# Side-chain swaps in a minibinder against an ABC transporter substrate-binding protein

The binder covered a surface of helices and loops on an ABC transporter substrate-binding protein, where hydrophobic side chains lay among polar and acidic ones. All structures and binding outcomes below were predicted computationally, and none was measured.

Target sequence: MLKKLGLVTVSAGLLLAACSQDAEQPAEDAQTEEVVDEAATDETAADETTKDAATDDAQADADSDIGDFHFVVASHSTPMTDITELALEQLPAPADGELLQVSDNIQYNDAVFNDEAFASFAQHEPFMQGYNEKNDADLVMAQPIYNAIVGFYAPEYNSIDDIEDGASVVVPGDPFNMSRALEILAAQELITLAEVEGNLYSTEDVEENPHNFEFVEMEVSNTAQGYLDGHDLVFSYPTFIAQLADLHTDDALFLEDDAEAKYAQGLVMRKENLDTPEGKALIEAFTSDAVAEFIDENLVKSGHATRAF

Starting binder sequence: SFTEAEIEFLFALENFMMKFQKLADMKLNPDKYSEEEQEQIREEYEEALEEYEEAYEELEEERRQ

Predicted complex (target, then binder):
Amino acid sequence: MLKKLGLVTVSAGLLLAACSQDAEQPAEDAQTEEVVDEAATDETAADETTKDAATDDAQADADSDIGDFHFVVASHSTPMTDITELALEQLPAPADGELLQVSDNIQYNDAVFNDEAFASFAQHEPFMQGYNEKNDADLVMAQPIYNAIVGFYAPEYNSIDDIEDGASVVVPGDPFNMSRALEILAAQELITLAEVEGNLYSTEDVEENPHNFEFVEMEVSNTAQGYLDGHDLVFSYPTFIAQLADLHTDDALFLEDDAEAKYAQGLVMRKENLDTPEGKALIEAFTSDAVAEFIDENLVKSGHATRAF
Amino acid sequence: SFTEAEIEFLFALENFMMKFQKLADMKLNPDKYSEEEQEQIREEYEEALEEYEEAYEELEEERRQ
Repeated sequence: MLKKLGLVTVSAGLLLAACSQDAEQPAEDAQTEEVVDEAATDETAADETTKDAATDDAQADADSDIGDFHFVVASHSTPMTDITELALEQLPAPADGELLQVSDNIQYNDAVFNDEAFASFAQHEPFMQGYNEKNDADLVMAQPIYNAIVGFYAPEYNSIDDIEDGASVVVPGDPFNMSRALEILAAQELITLAEVEGNLYSTEDVEENPHNFEFVEMEVSNTAQGYLDGHDLVFSYPTFIAQLADLHTDDALFLEDDAEAKYAQGLVMRKENLDTPEGKALIEAFTSDAVAEFIDENLVKSGHATRAF
Repeated sequence: SFTEAEIEFLFALENFMMKFQKLADMKLNPDKYSEEEQEQIREEYEEALEEYEEAYEELEEERRQ
């Protein structure tokens, strides 16, 4: 594998160029008038009645079932750490919890497996399955929370109808992201995939290829370089396409359908905790209106994710 | 079932992507991080990148067998 040029190029050069923003002014809008809207909140009365009945029943059941239980939830970085702290604030009193922030992309699974944490929010299901196989563990994806928006970008096409016979299609070379890219193409009906016994498709599993696509494999963090190199269709994550090509998900030719939540980041716990009162209360906290609003405002609106609940 | 090289690659890839995003956040929001934290973020990113490249090379060697 002496062709690691893309890895180094992606990692170093573009970050340095893209991140130079001299607006370090905390902005002096601190003289802030917290304009307190004197708007009376009159209309609350009518809707609260209906919502109260349904919500109160769920919250009351959670309270009576878990008491003052103390959750430990492991995670390692934003936005998942922020979501975790917010979710823990939604627990029914007197229950509470704390974030166990780890610095390693494995330690959160070890913490859950060894009963040092009740759950983690740090991974998608394929990652969890890899951990389970390696460690003979029984972790489960209890609740998907958000999915990164991946998709295909095209320097010369404006719609799927513009795709020409023999188009070059950059897909990731690793088996996980290659399969994800091919599933997106199949969902757009641009190819068909043969049935496989395993979990992952490769380009050898392409059954019908009516556009006669020529697949080009690139390392996943560098597939966006294919856009700059003038390939016809290029798979990318939103972070990599923004860094390498200064594009946004709105510039994609098409995106992954959010109905396919296999790669969603989600709440993971031991199988024994899934159907417990504590497990159910934690899932409710992570799928609360407060968490949904945070995800919608900070991830969905920016074009980085779809909400998975 | 996944091979050992496939599992190690997946772990290294996800770790690299996490450190990449952390480095990008630091570049966009440097005032959130002390100088010591910024140095640590760069060091962790470089380590994650190296481990990822090694894992990818191992995966490619397995595929050639």

The 65-residue binder had two helices, the first supplying most of the interface. Each design was built from, and compared with, the baseline: the best sequence up to that point.

## 1. F2N and Y56M

With F2N and Y56M, the predicted hold on the target was essentially unchanged. In the binder's opening loop, N2 still met target F176, but the backbone hydrogen bond to target E133 disappeared. On helix 2, M56 gave up the tyrosine's contact with target E219. The pose shifted and apparently accommodated both losses. The baseline was retained.

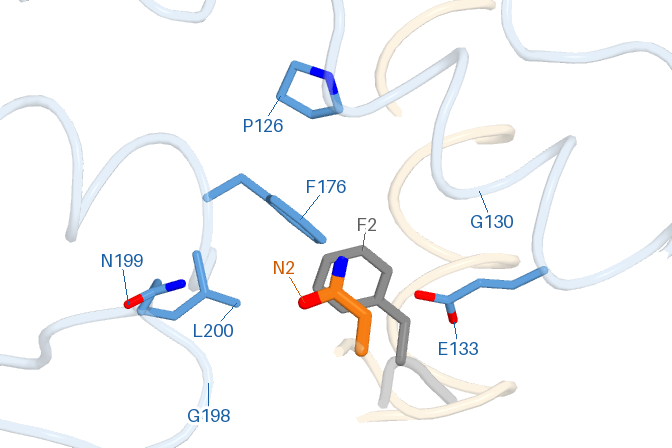
F2N near target E133 and F176, with the old side chain in gray, the new in orange and target residues in blue. In every panel, a dashed line is a polar contact in that particular model; the text goes by what most predictions agree on, which may be fewer bonds.

## 2. A24L and L28K

A24L with L28K appeared to help predicted binding. On helix 1, A24 had only grazed target L15, whereas the longer leucine rested against target L16. Position 28 had no stable contact either way, and binder F20 lost its contact with target Q243. The leucine pairing was the likelier source of the gain, although it was not tested alone. Both swaps entered the baseline.

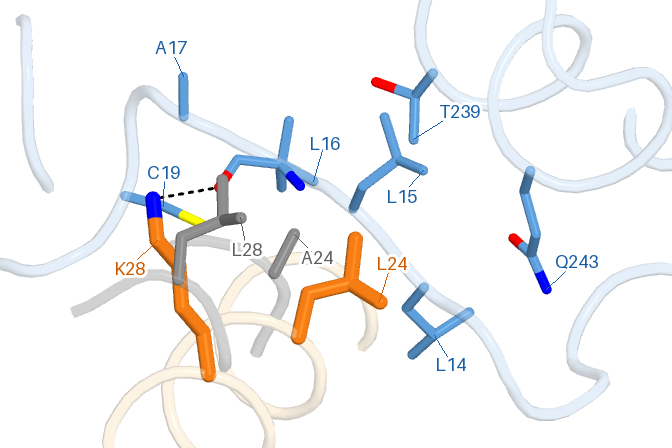
A24L and L28K with target L15, L16 and Q243.

## 3. F9Y and L13F

Adopting F9Y and L13F was expected to hold the target more tightly. Both sat on helix 1. Y9 kept the ring's contact with target D174, added a hydrogen bond to it and reached target F176. L13 had only brushed target N177 and V220, while F13 settled against V220 and Y237. As the pose adjusted, binder F16 also reached target F240. A hydroxyl beside a carboxylate and a larger hydrophobic surface were both plausible benefits, and both swaps were kept.

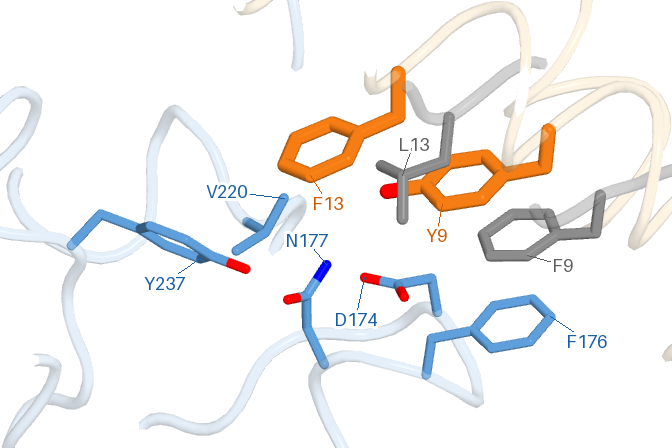
F9Y and L13F beside target D174, F176, V220 and Y237.

## 4. F13W, M17V, Q21L and K32Y

The combination of F13W, M17V, Q21L and K32Y left the modelled hold far looser. W13 added target S221 and F240 to the phenylalanine's contacts. However, M17 had lain against target Y237 and F240, and the shorter valine scarcely reached F240. Position 21 stayed at the fringe of target T239, and loop position 32 made no lasting contact.

The pose moved, costing binder F2 its backbone bond to target E133 and binder F16 its contact with target S221. The bulky indole may have displaced the helix, or valine may have left a gap. The swaps were discarded.

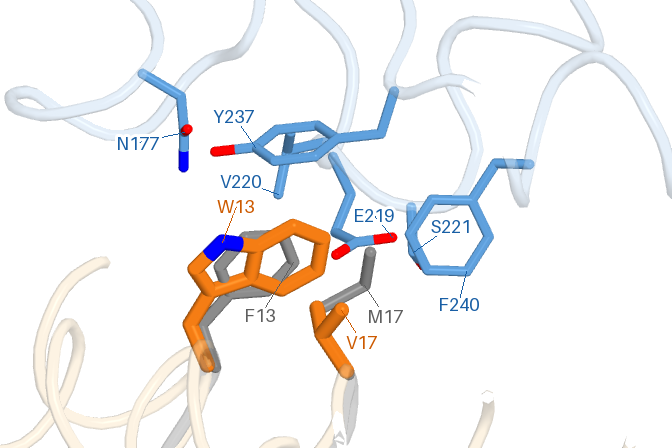
F13W and M17V near target V220, S221, Y237 and F240, with the old binder laid onto the new pose.

## 5. F11I and E14Y

F11I with E14Y appeared to hurt predicted binding severely, and the binder could not be placed reliably. Both swaps altered well-connected helix 1 residues. F11 had nestled among target I106, F127, G130, Y131 and K134, while E14 had hydrogen-bonded to target H124 and, through a backbone contact, N105. Isoleucine lacks the broad ring and tyrosine the carboxylate, so either could have been responsible. Neither was kept.

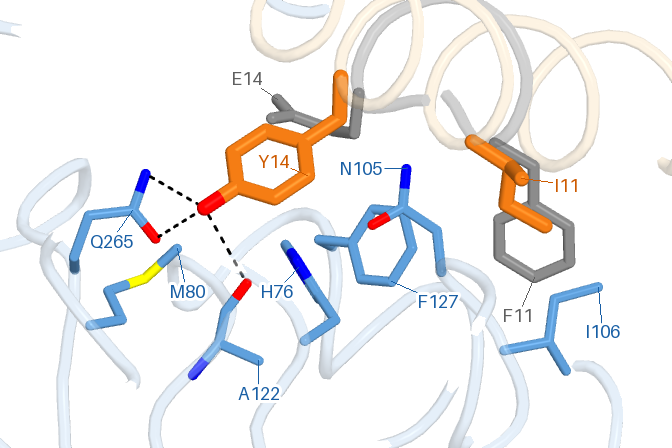
F11I and E14Y with target N105, I106, H124 and F127.

## 6. F2Y

With F2Y alone, the target was predicted to be held more tightly. Tyrosine preserved the contacts with target Q129, F176 and L200 and the backbone bond to E133. It added a hydrogen bond to target Q129 and contacts with P126 and G130. Elsewhere, binder L24 reached target Q243 and binder E53 lost a hydrogen bond to target S11. This partly polar site apparently suited a ring tipped with a hydroxyl, and Y2 joined the baseline.

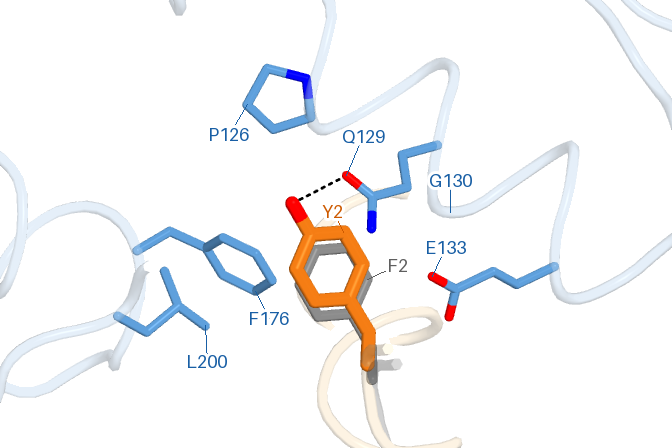
F2Y among target P126, Q129, G130, E133, F176 and L200.

## 7. S1G and D31E

S1G and D31E made the computed hold neither appreciably tighter nor looser. Both sat in loops. Position 1 only skimmed target E133 as serine or glycine, and neither acid at position 31 found a steady partner. The baseline stood.

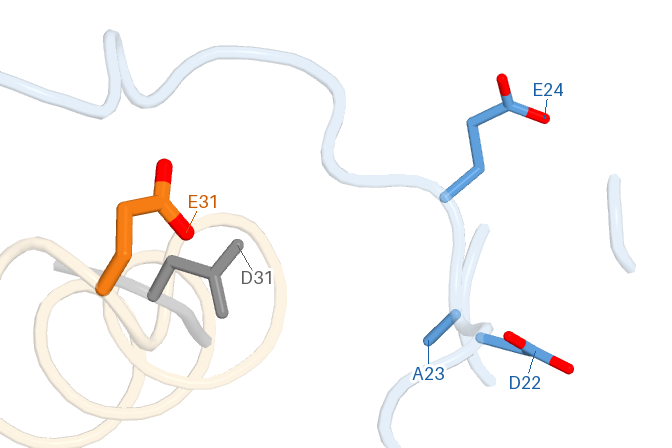
D31E with target D22, A23 and E24.

## 8. F11V and D31M

F11V with D31M appeared to weaken predicted binding greatly. V11 still touched target I106 and F127 and gained contact and a backbone bond with N105, but lost G130 and Y131. Binder M18 also lost target N105 in the shifted pose. Position 31 remained unengaged, so the likelier cause was valine's failure to fill the ring's space, consistent with design 5. The swaps were dropped.

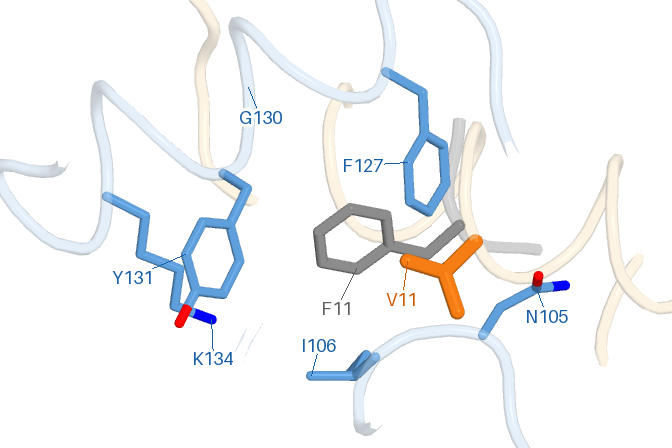
F11V among target N105, I106, F127, G130 and Y131.

## 9. P30T and Q38W

With P30T and Q38W, the target was expected to be held about equally tightly. Neither loop position 30 nor helix 2 position 38 engaged the target before or after, even with a large tryptophan available. Binder L49 gained contact with target S11 without evident benefit, and the baseline was unchanged.

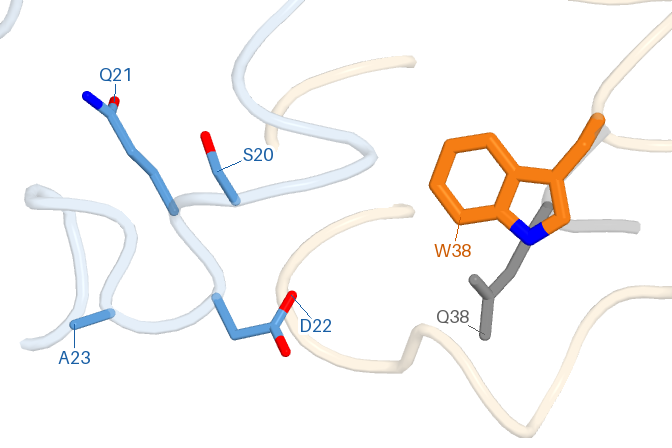
Q38W with target S20, Q21, D22 and A23.

## 10. I7E and Y33K

I7E and Y33K made the predicted hold far looser, with no dependable pose. I7, on helix 1, had lain against target G130, whereas loop residue Y33 had no regular partner. Glycine leaves the backbone exposed to close hydrophobic contact, and a carboxylate there would probably be costly to bury. An effect of Y33K on the binder's fold could not be excluded. Both were rejected.

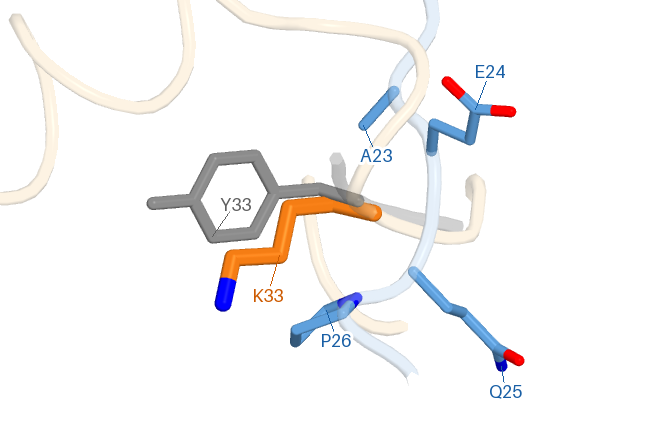
Y33K near target A23, E24, Q25 and P26, with the variant laid onto the earlier design's pose.

## 11. E6K, E8A, M26I and Q38M

Together, E6K, E8A, M26I and Q38M appeared very harmful to predicted binding, and the binder's position became uncertain. Only E6, on helix 1, had steady baseline contacts, with target P175 and F176. E8 had formed a salt bridge with target K134 in the starting design, but no longer did. The charge reversal at position 6 was a reasonable suspect, though the contacts did not establish a cause. None was carried forward.

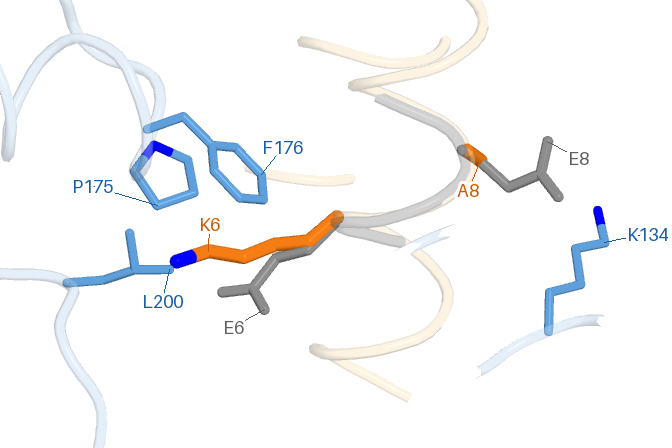
E6K and E8A near target K134, P175 and F176, with the variant laid onto the earlier design's pose.

## 12. K27E, Q38K, L49G and Y52F

Adopting K27E, Q38K, L49G and Y52F was predicted to leave the hold about the same. On helix 2, F52 lost the tyrosine's hydrogen bond to target E219 but stayed against it and reached V220, perhaps in compensation. Position 27 exchanged contact with target A18 for a glancing approach to L15. Positions 38 and 49 had no stable partners. The baseline remained.

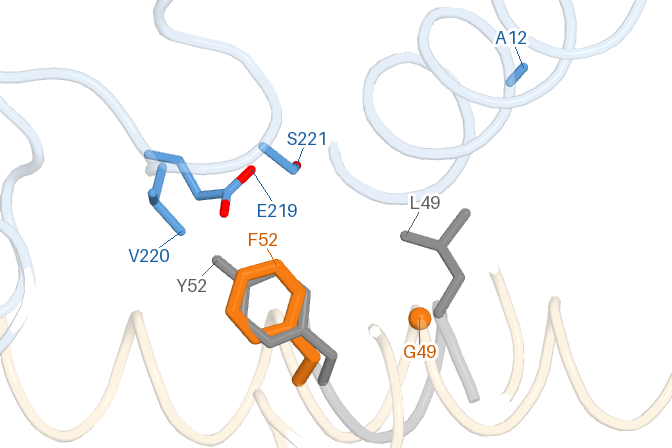
Y52F and L49G with target A12, E219 and V220.

## 13. L10F, E14Q, K32M and E53G

L10F, E14Q, K32M and E53G produced a far looser modelled hold. F10 kept target F127 and F176 but traded P126 for Q123 and H124. Q14 lost the glutamate's contacts with target N105, H124 and F127, bonding to Q265 instead. Positions 32 and 53 made at most marginal contact.

Binder Y2, I7 and Y9 lost contacts with target Q129, G130 and F176, respectively. The larger ring or the neutralized acid may therefore have unseated the start of helix 1. The swaps were discarded.

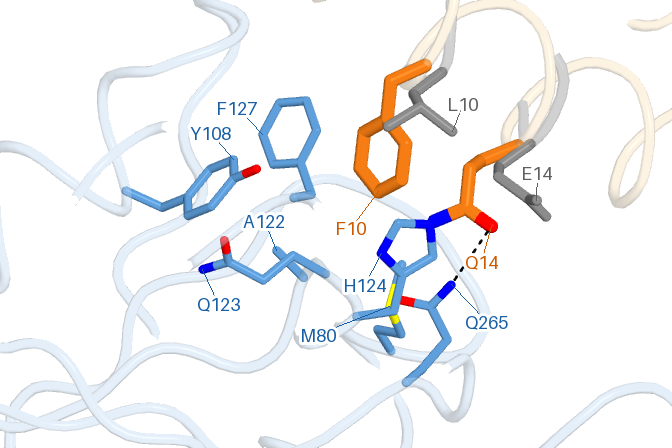
L10F and E14Q near target Q123, H124, F127 and Q265, with the old binder laid onto the new pose.

## 14. N15G, F20R, Y33F and L59V

N15G, F20R, Y33F and L59V together appeared to help predicted binding. On helix 1, R20 preserved the phenylalanine's contact with target F240 and added hydrogen bonds to target Q243 and to the side chain and backbone of T239. Arginine's long stem and polar tip plausibly suited this mixed surface, although the swap was not isolated. On helix 2, V59 touched target D174 as well as P175. Position 15 still only grazed target N105, and position 33 stayed unengaged.

The shifted pose gave binder F11 a backbone bond to target N105, but brought binder E60 near the like-charged target E217. All four swaps were kept.

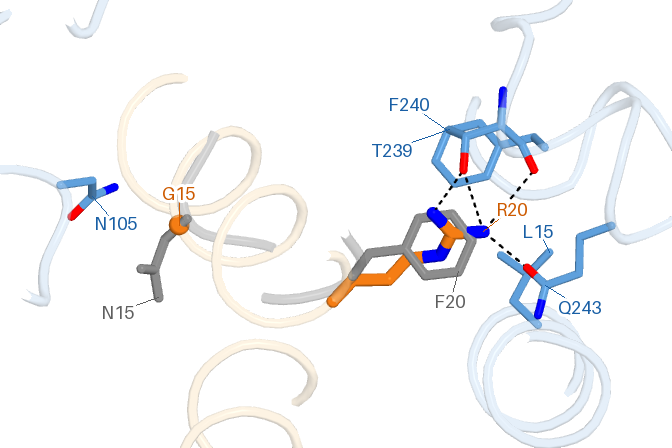
F20R and N15G with target N105, T239, F240 and Q243.

## What the predictions favored

Design 14 was the best overall, with a confidently modelled interface and far stronger predicted binding than the start. It carried F2Y, F9Y, L13F, N15G, F20R, A24L, L28K, Y33F and L59V.

Final binder sequence: SYTEAEIEYLFAFEGFMMKRQKLLDMKKNPDKFSEEEQEQIREEYEEALEEYEEAYEEVEEERRQ

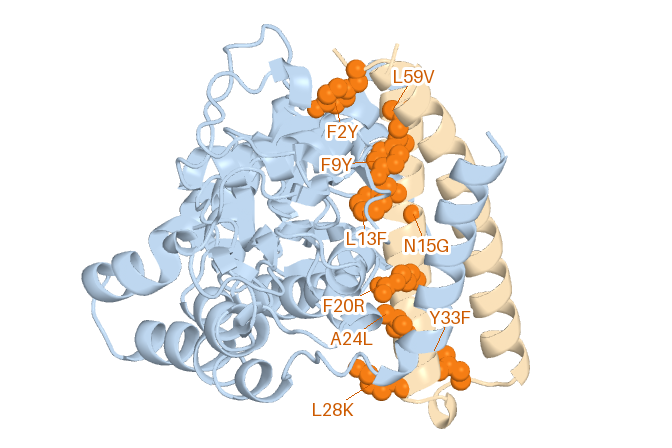
The final complex, with the target in pale blue, the binder in pale orange and side chains differing from the start as orange spheres.

The predictions favored a hydrophobic face on helix 1: binder I7 against target G130, L10 between target F127 and F176, F11 near target I106 and Y131, F13 against target V220 and Y237, and M17 on target F240. Around it, they favored hydrogen-bonding side chains: binder Y2, Y9, E14 and R20 near target Q129, D174, H124 and T239/Q243, respectively. Only F2Y was shown to help on its own. Helix 2 tolerated swaps at 52, 56 and 59, while its R63 formed a salt bridge with target E217 in both the starting and final designs.

The changes to avoid, each inferred from combined swaps, were smaller branched residues at binder positions 11 and 17, larger rings at 10 and 13, an acid at 7, and replacement of the glutamates at 6 and 14.